# Changing a minibinder against 5-hydroxyisourate hydrolase

The binder covers a patch of Sordariales 5-hydroxyisourate hydrolase where strands meet loops and the end of the chain, mixing leucines with histidines and charged residues. It has 78 residues in three helices, the first two facing the target.

Target sequence: MDEPTKDRITCHILDTTLGQPARSVRVSLSLLSTSTPAPGPLNPPPVFESTTDDDGRIKTWLPYSSATSSGEVPVYTLEDVFGSIKGTSRWTLKFDTEAYFGGPDKTFFPEVVVVFNVAEGERYHVPLLLAPYSYSTYRGS

Starting binder: QNNFAENLLKLLLYLADDAGDDPEKLREAAEVAQVLIAILKAIKENGGDGEFDEEEIERILQEFQALAEYLEEQQQQQ

Predicted structure:
Amino acid sequence: MDEPTKDRITCHILDTTLGQPARSVRVSLSLLSTSTPAPGPLNPPPVFESTTDDDGRIKTWLPYSSATSSGEVPVYTLEDVFGSIKGTSRWTLKFDTEAYFGGPDKTFFPEVVVVFNVAEGERYHVPLLLAPYSYSTYRGS
Amino acid sequence: QNNFAENLLKLLLYLADDAGDDPEKLREAAEVAQVLIAILKAIKENGGDGEFDEEEIERILQEFQALAEYLEEQQQQQ
């Protein structure tokens, strides 16, 4: 019953100006670096994409794919990528806040970028309290 | 804007309602409440005098603190 299928990195975006969840925010999650060399599917570094649901949450990420030199287009999930990483890694979240607020003139932050560390085998929740001219983020539990 | 603090309270009430009895969501709501309390205190202290009614902010802070306490009690019950 309580086995929700969630990826290892989740987000929750809340619009503090309107007092509601921030819906339909586009977010990307990309691998920035690893403490040990990564196997071949991590070159170029993977970029995962998702969009917040009606509650302002990201629970899962779209699978990543990258064409190989042989013309094949393999598809990897976030769990596949984490399974190939040994040791710590560093990741980047990018929130498309310009689109959410409706244009470049509607916010001081056309994009919010959060770089964070991931320990092997751990799960992380990254909330974003978002307004047009300020934001706060922290590591949720 | 005049409604800033009230919209933060609205957001917290939304999170409390969405959480129901779910212990993970209750924990999350309590964490958001503590961050929102910190934001409101910082606004009050850092020069919200001209833009914000200090008495209104203080009243809403009290409501935030009461709601945060409620959420923590609900989390502890289950």
């Amino acid at each position: 019953m309580d086995e929700p299928t969630k990826d290892r990195i989740t987000c929750h975006i809340l619009d503090t100006t309107l007092g509601q969840p921030a819906r339909s925010v586009r977010v990307s999650l990309s691998l920035l670096s690893t403490s040990t060399p990564a196997p071949g599917p991590l070159n170029p570094p993977p970029v995962f994409e998702s969009t917040t649901d009606d509650d302002g949450r990201i629970k899962t990420w779209l699978p990543y794919s990258s064409a190989t030199s042989s013309g094949e287009v393999p598809v990897y999930t976030l769990e596949d990528v984490f399974g190939s990483i040994k040791g710590t890694s560093r990741w980047t979240l990018k929130f498309d806040t310009e689109a959410y607020f409706g244009g470049p003139d509607k916010t001081f932050f056309p994009e919010v970028v959060v770089v964070f560390n991931v320990a092997e085998g751990e799960r992380y929740h990254v909330p974003l309290l978002l307004a047009p001219y300020s934001y706060s983020t922290y590591r949720g539990s | 804007q005049n409604n800033f603090a009230e919209n933060l309270l609205k957001l917290l009430l939304y999170l409390a309602d969405d959480a129901g009895d779910d212990p993970e969501k209750l924990r999350e709501a309590a964490e958001v409440a503590q961050v929102l309390i910190a934001i409101l205190k910082a606004i009050k202290e850092n020069g919200g005098d001209g833009e914000f009614d200090e008495e209104e902010i203080e009243r809403i802070l009290q409501e935030f603190q009461a709601l945060a306490e409620y959420l923590e009690e609900q989390q502890q019950q289950q």

None of these binders has been made or tested; all structures and binding effects are computed. Each candidate is built from, and compared with, the working design, the best one so far.

## Candidate 1: R27Q

Does R27Q show enhanced predicted affinity over the working design?

Prediction: No, comparable. On binder helix 2, arginine rests against the target's terminal S141, while glutamine only grazes it. That contact seems to matter little, and the change is set aside.

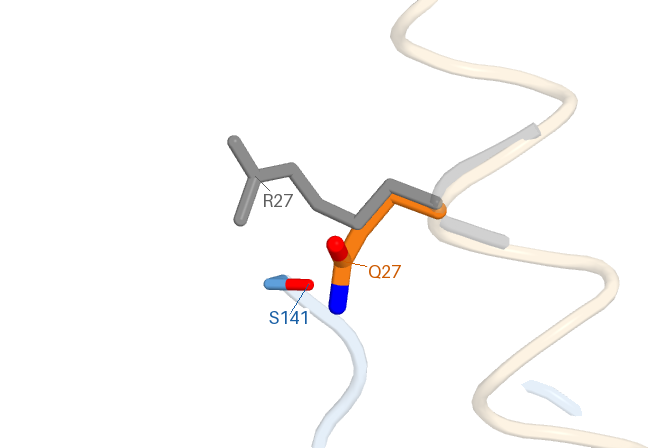
R27Q beside target S141, with the old side chain gray, the new one orange and target residues blue. Only one of the repeated predictions is pictured each time, with dashes for its possible hydrogen bonds; the text follows the consensus of the predictions, so the two can differ.

## Candidate 2: K10L, D18N, V35I

Is the computed effect of these changes on affinity positive, negative, or null?

Prediction: Negative. On helix 1, L10 loses lysine's hydrogen bond to the target's L18 backbone, and N18 removes a negative charge near target D55. On helix 2, I35 keeps valine's contacts with target L129 and Y138. The lost bond may contribute, but no change is isolated.

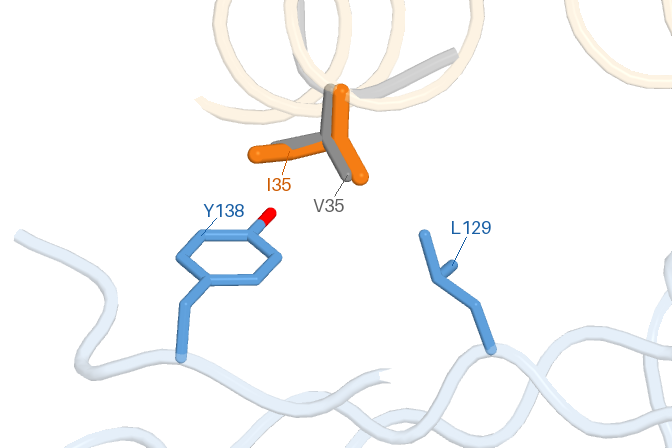
V35I beside target L129 and Y138.

## Candidate 3: Y14N

Would Y14N be expected to mature affinity?

Prediction: No, it erodes affinity. The helix 1 tyrosine lies against target P21 and hydrogen-bonds to target D55. Asparagine, probably too short, holds neither, and binder K10 also loses its backbone bond.

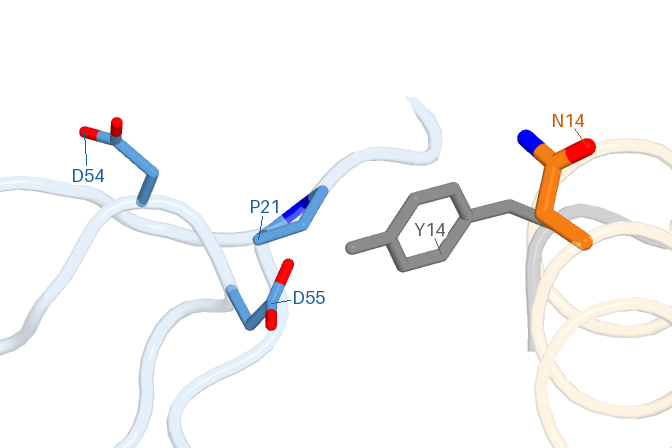
Y14N with target P21, D54 and D55.

## Candidate 4: L11H

Does L11H enhance modelled affinity?

Prediction: No, greatly diminished. This helix 1 leucine nestles against target L14, G19 and Q20. With histidine, the binder cannot be placed reliably, suggesting that a polar ring suits this spot poorly.

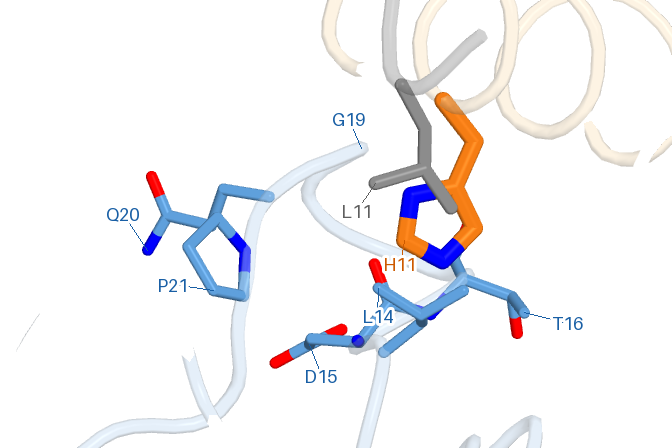
L11H amid target L14, G19, Q20 and their neighbours.

## Candidate 5: L8Y

Is the predicted effect of L8Y positive, negative, or null?

Prediction: Null. Leucine and tyrosine both reach from helix 1 to target T16. There is apparently room for a ring, but it brings no advantage, so leucine stays.

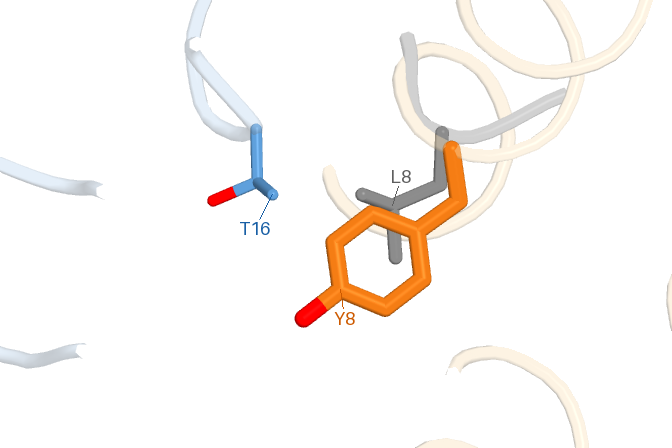
L8Y beside target T16.

## Candidate 6: Q76A

Would Q76A count as affinity-maturing in the model?

Prediction: No, affinity stays flat. Neither residue, near the end of helix 3, engages the target, and the change is dropped. Binder L11 gains contact with target T16, but does so in several candidates with differing outcomes.

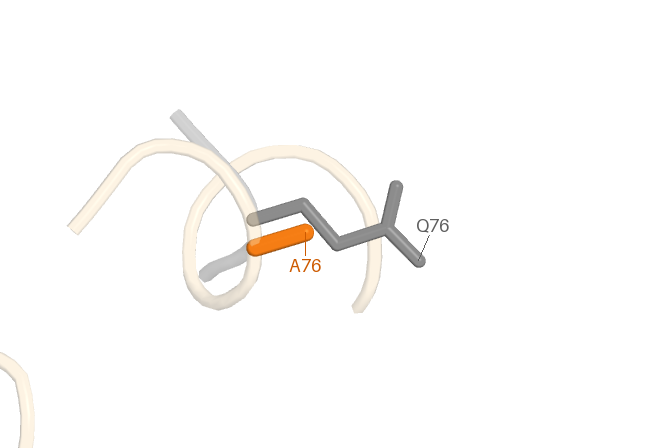
Q76A, with no target residue near enough to draw.

## Candidate 7: L15Q

Does L15Q show enhanced computed affinity?

Prediction: No, diminished. Glutamine still reaches from helix 1 to target L14, but a polar amide is probably a poorer partner for that leucine. Binder E28 also loses its hydrogen bond to target H125.

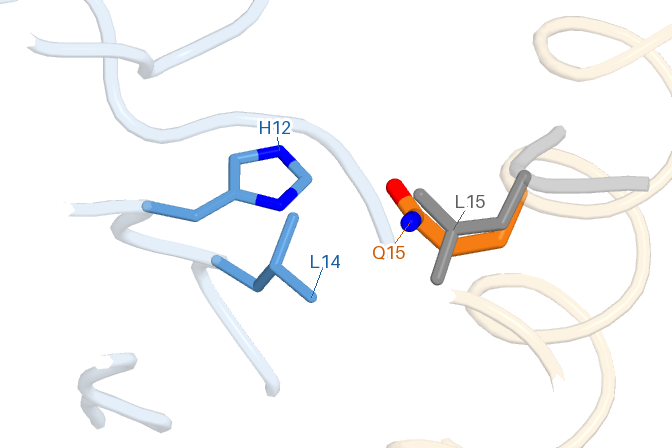
L15Q with target H12 and L14.

## Candidate 8: N3P, D18T, V35I

Which way do these changes move predicted affinity?

Prediction: The effect is negative. Binder position 3 stays off the target, T18 loses aspartate's proximity to target D55, and I35 still meets target L129 and Y138. As in candidate 2, replacing D18 and enlarging V35 accompany a loss, but the contacts identify no cause.

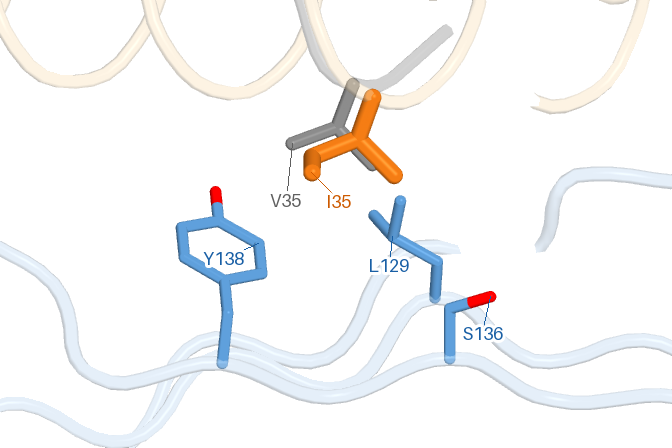
V35I with target L129, S136 and Y138.

## Candidate 9: E28K, E31I, V32A

Would these helix 2 changes be expected to mature affinity?

Prediction: No, they erode it. Binder E28 hydrogen-bonds to target H12 and H125 and forms a salt bridge with target R57; lysine loses these bonds and brings positive charge near target K6. I31 trades hydrogen bonds to target S141 for packing against Y138, G140 and S141, while A32 loses target L14.

Binder K10, Y14 and E24 lose polar contacts too. New contacts along helix 1 evidently do not compensate, though the blame cannot be divided.

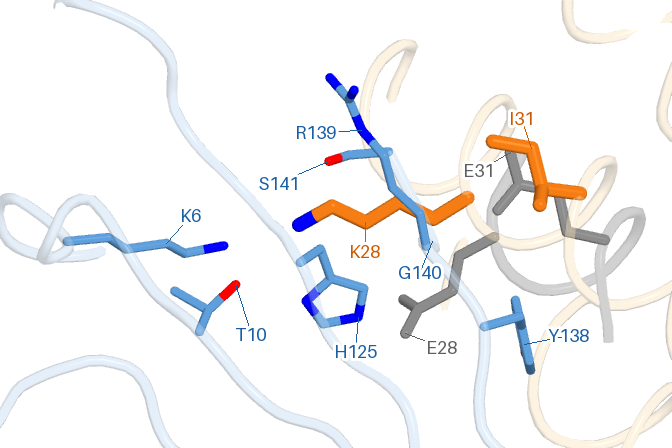
E28K and E31I with target K6, H125, Y138, G140 and S141.

## Candidate 10: L8P, L15Y, R27K

Do these changes enhance modelled affinity?

Prediction: No, greatly diminished. The original residues touch target T16, L14 and S141 respectively; the candidate yields no trustworthy binding arrangement. Proline may disrupt helix 1, or tyrosine may crowd target L14, but neither is tried alone.

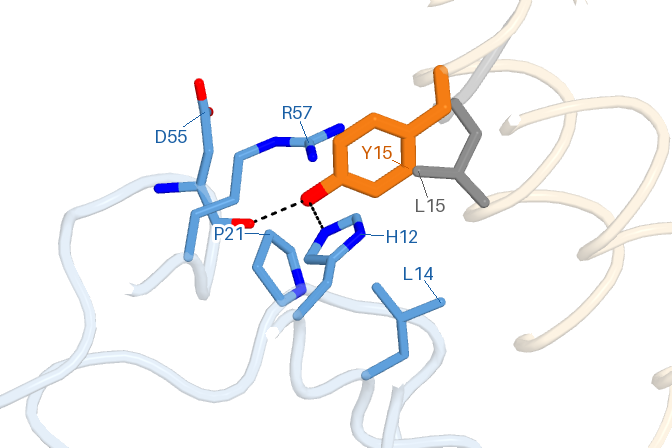
L15Y with target H12, L14, P21, D55 and R57.

## Candidate 11: E28V

Is the computed effect of E28V positive, negative, or null?

Prediction: Strongly negative. Valine cannot reproduce glutamate's bonds to target H12, H125 and R57, and the binder's placement becomes uncertain. Together with candidate 9, this suggests that the polar cluster needs an acidic partner.

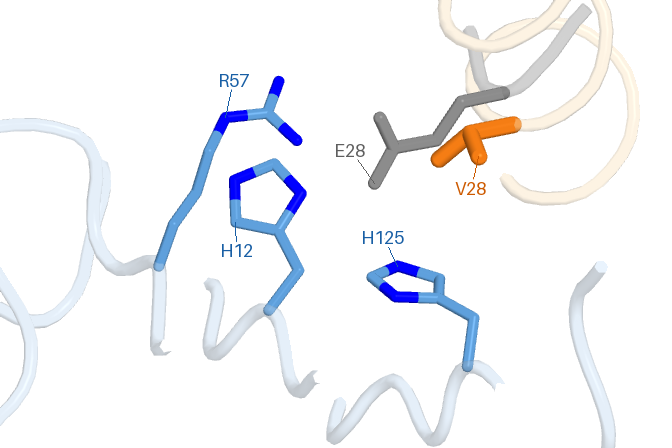
E28V with target H12, R57 and H125.

## Candidate 12: N7Q

Would N7Q be predicted to mature affinity?

Prediction: No, affinity stays flat. The helix 1 asparagine hydrogen-bonds to the target's T17 backbone and touches target L18; glutamine simply leans on T17. That bond appears dispensable. Binder E28 also loses its bond to target H125, so that loss alone probably does not explain candidate 7. Asparagine stays.

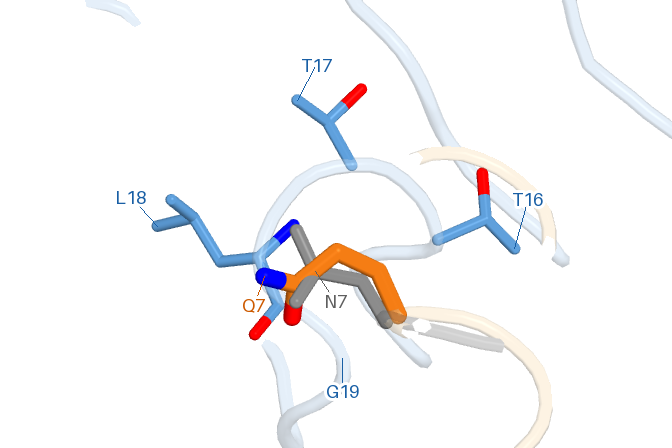
N7Q beside target T16 through G19.

## Candidate 13: A38D

Does A38D show enhanced predicted affinity?

Prediction: Yes, enhanced. Neither residue at this helix 2 position holds a target contact. The only gain is the recurring one between binder L11 and target T16, so the contacts leave the improvement unexplained. A38D joins the working design.

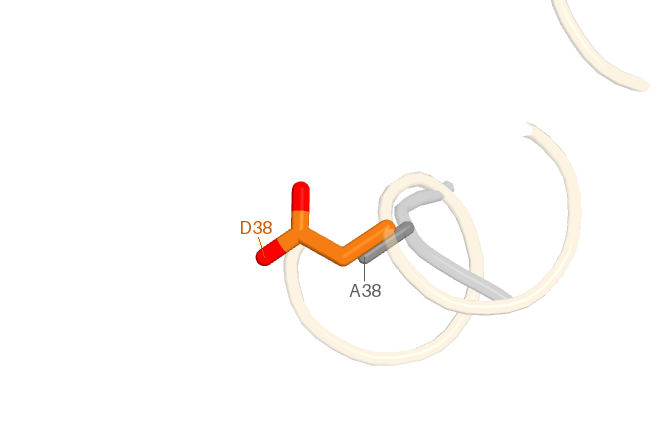
A38D, with no target residue near enough to draw.

## Candidate 14: K10M, D18S, R27A

Is the modelled effect of these changes positive, negative, or null?

Prediction: Negative. In the updated working design, binder K10 bonds to the target's L18 backbone, D18 forms a salt bridge with target R57, and R27 hydrogen-bonds to target S141. All these bonds disappear, and methionine just brushes target G19. The bridge hints at why D18 may be useful despite lying near target D55, though its contribution is not isolated.

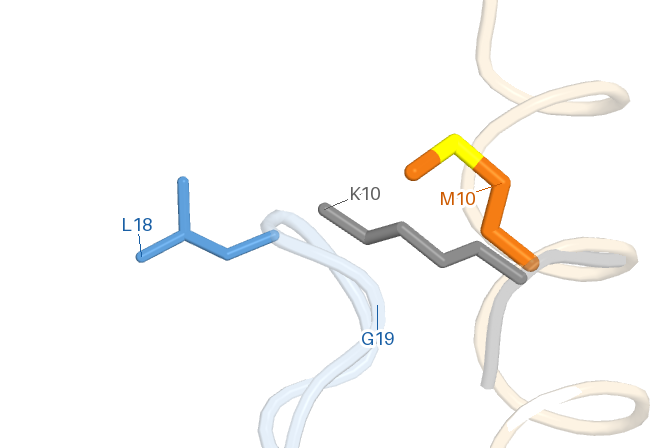
K10M beside target L18 and G19.

## Candidate 15: N7A, L8F, I39Q

Would these changes be expected to mature affinity?

Prediction: Yes, they mature it. A7 gives up the bond to the target's T17 backbone, and F8 keeps the contact with target T16. On helix 2, I39 only skims target L129 and S136, whereas Q39 hydrogen-bonds to S136.

Binder L11 loses target T16, and R27 loses a bond to target S141. A polar partner for the serine at target position 136 plausibly helps, but credit belongs to the set, which joins the working design.

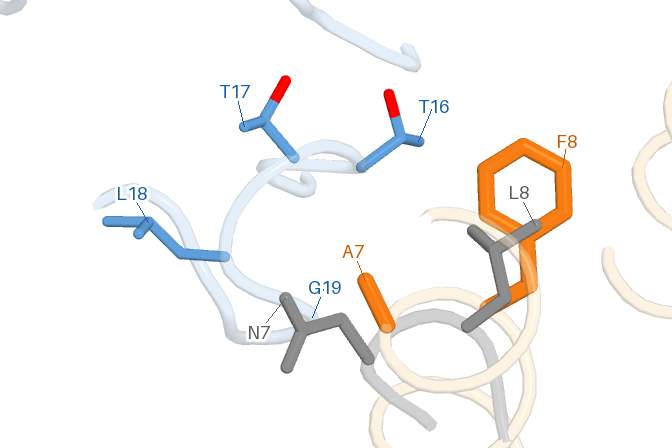
N7A and L8F beside target T16 through G19.

## Candidate 16: E31V

Does E31V enhance computed affinity?

Prediction: No, diminished. Valine touches target Y138 but forfeits glutamate's hydrogen bonds to target S141, and binder R27 loses its packing there. As with isoleucine in candidate 9, nonpolar contact seems a poor substitute for those bonds.

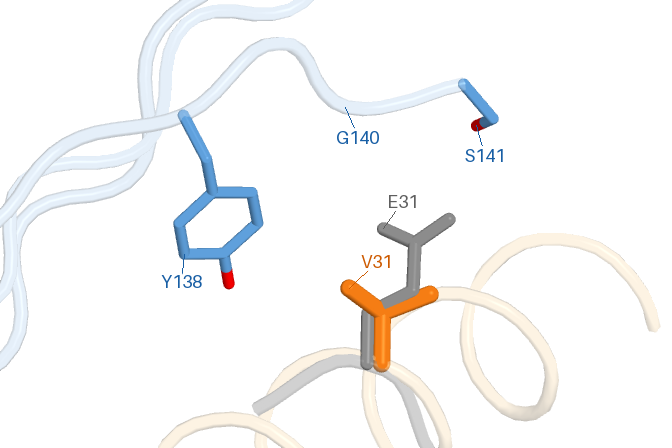
E31V with target Y138, G140 and S141.

## Candidate 17: Q39K

Is the predicted effect of Q39K positive, negative, or null?

Prediction: Null. Lysine preserves the hydrogen bond to target S136, suggesting that either long polar side chain serves. Binder R27 loses its packing against target S141 at no evident cost. Glutamine stays.

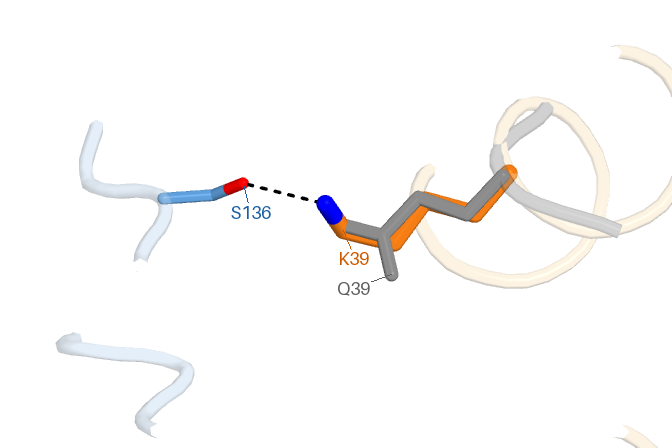
Q39K beside target S136.

## Candidate 18: F64L

Would F64L be considered affinity-maturing in the model?

Prediction: Yes, it matures affinity greatly. Neither residue at this helix 3 position engages the target, although binder A7 now settles against target T17. Leucine might improve the fit among the binder's helices, but the contacts do not account for so large a gain. F64L is kept.

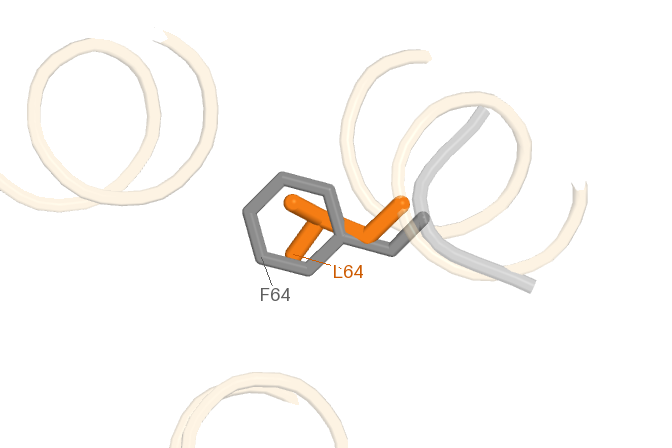
F64L, with no target residue near enough to draw.

## The resulting design

The best design carries N7A, L8F, A38D, I39Q and F64L. Its predicted binding is far better than the starting binder's, and its interface is modelled with confidence.

Final binder: QNNFAEAFLKLLLYLADDAGDDPEKLREAAEVAQVLIDQLKAIKENGGDGEFDEEEIERILQELQALAEYLEEQQQQQ

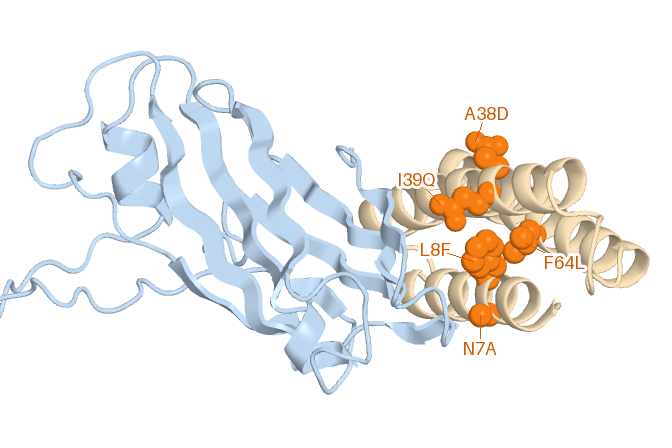
The whole final complex, with the target pale blue, the binder pale orange and changed side chains as orange spheres.

## What this target wants

The predictions favor a nonpolar patch over target L14, with leucines at binder positions 11 and 15 and valine at 32. Beside it, they favor tyrosine at binder 14, spanning target P21 and D55. On helix 2, they favor glutamate at 28 for target H12, H125 and R57, and glutamate at 31 for target S141. Binder L11 and E28 are the most sensitive to the single changes tried.

At the margins, glutamine or lysine at binder 39 suits target S136, while positions 7 and 8 accept some variety. Binder K10, D18 and V35 seem worth keeping, although they, like V32, are only changed in groups. Away from direct contact, the predictions favor D38 and especially L64, for reasons that remain unclear.

The predictions argue against polar replacements at binder 11 and 15, shortening Y14, and trading either key glutamate for a nonpolar side chain. With less certainty, they also disfavor lysine at 28 and proline within helix 1.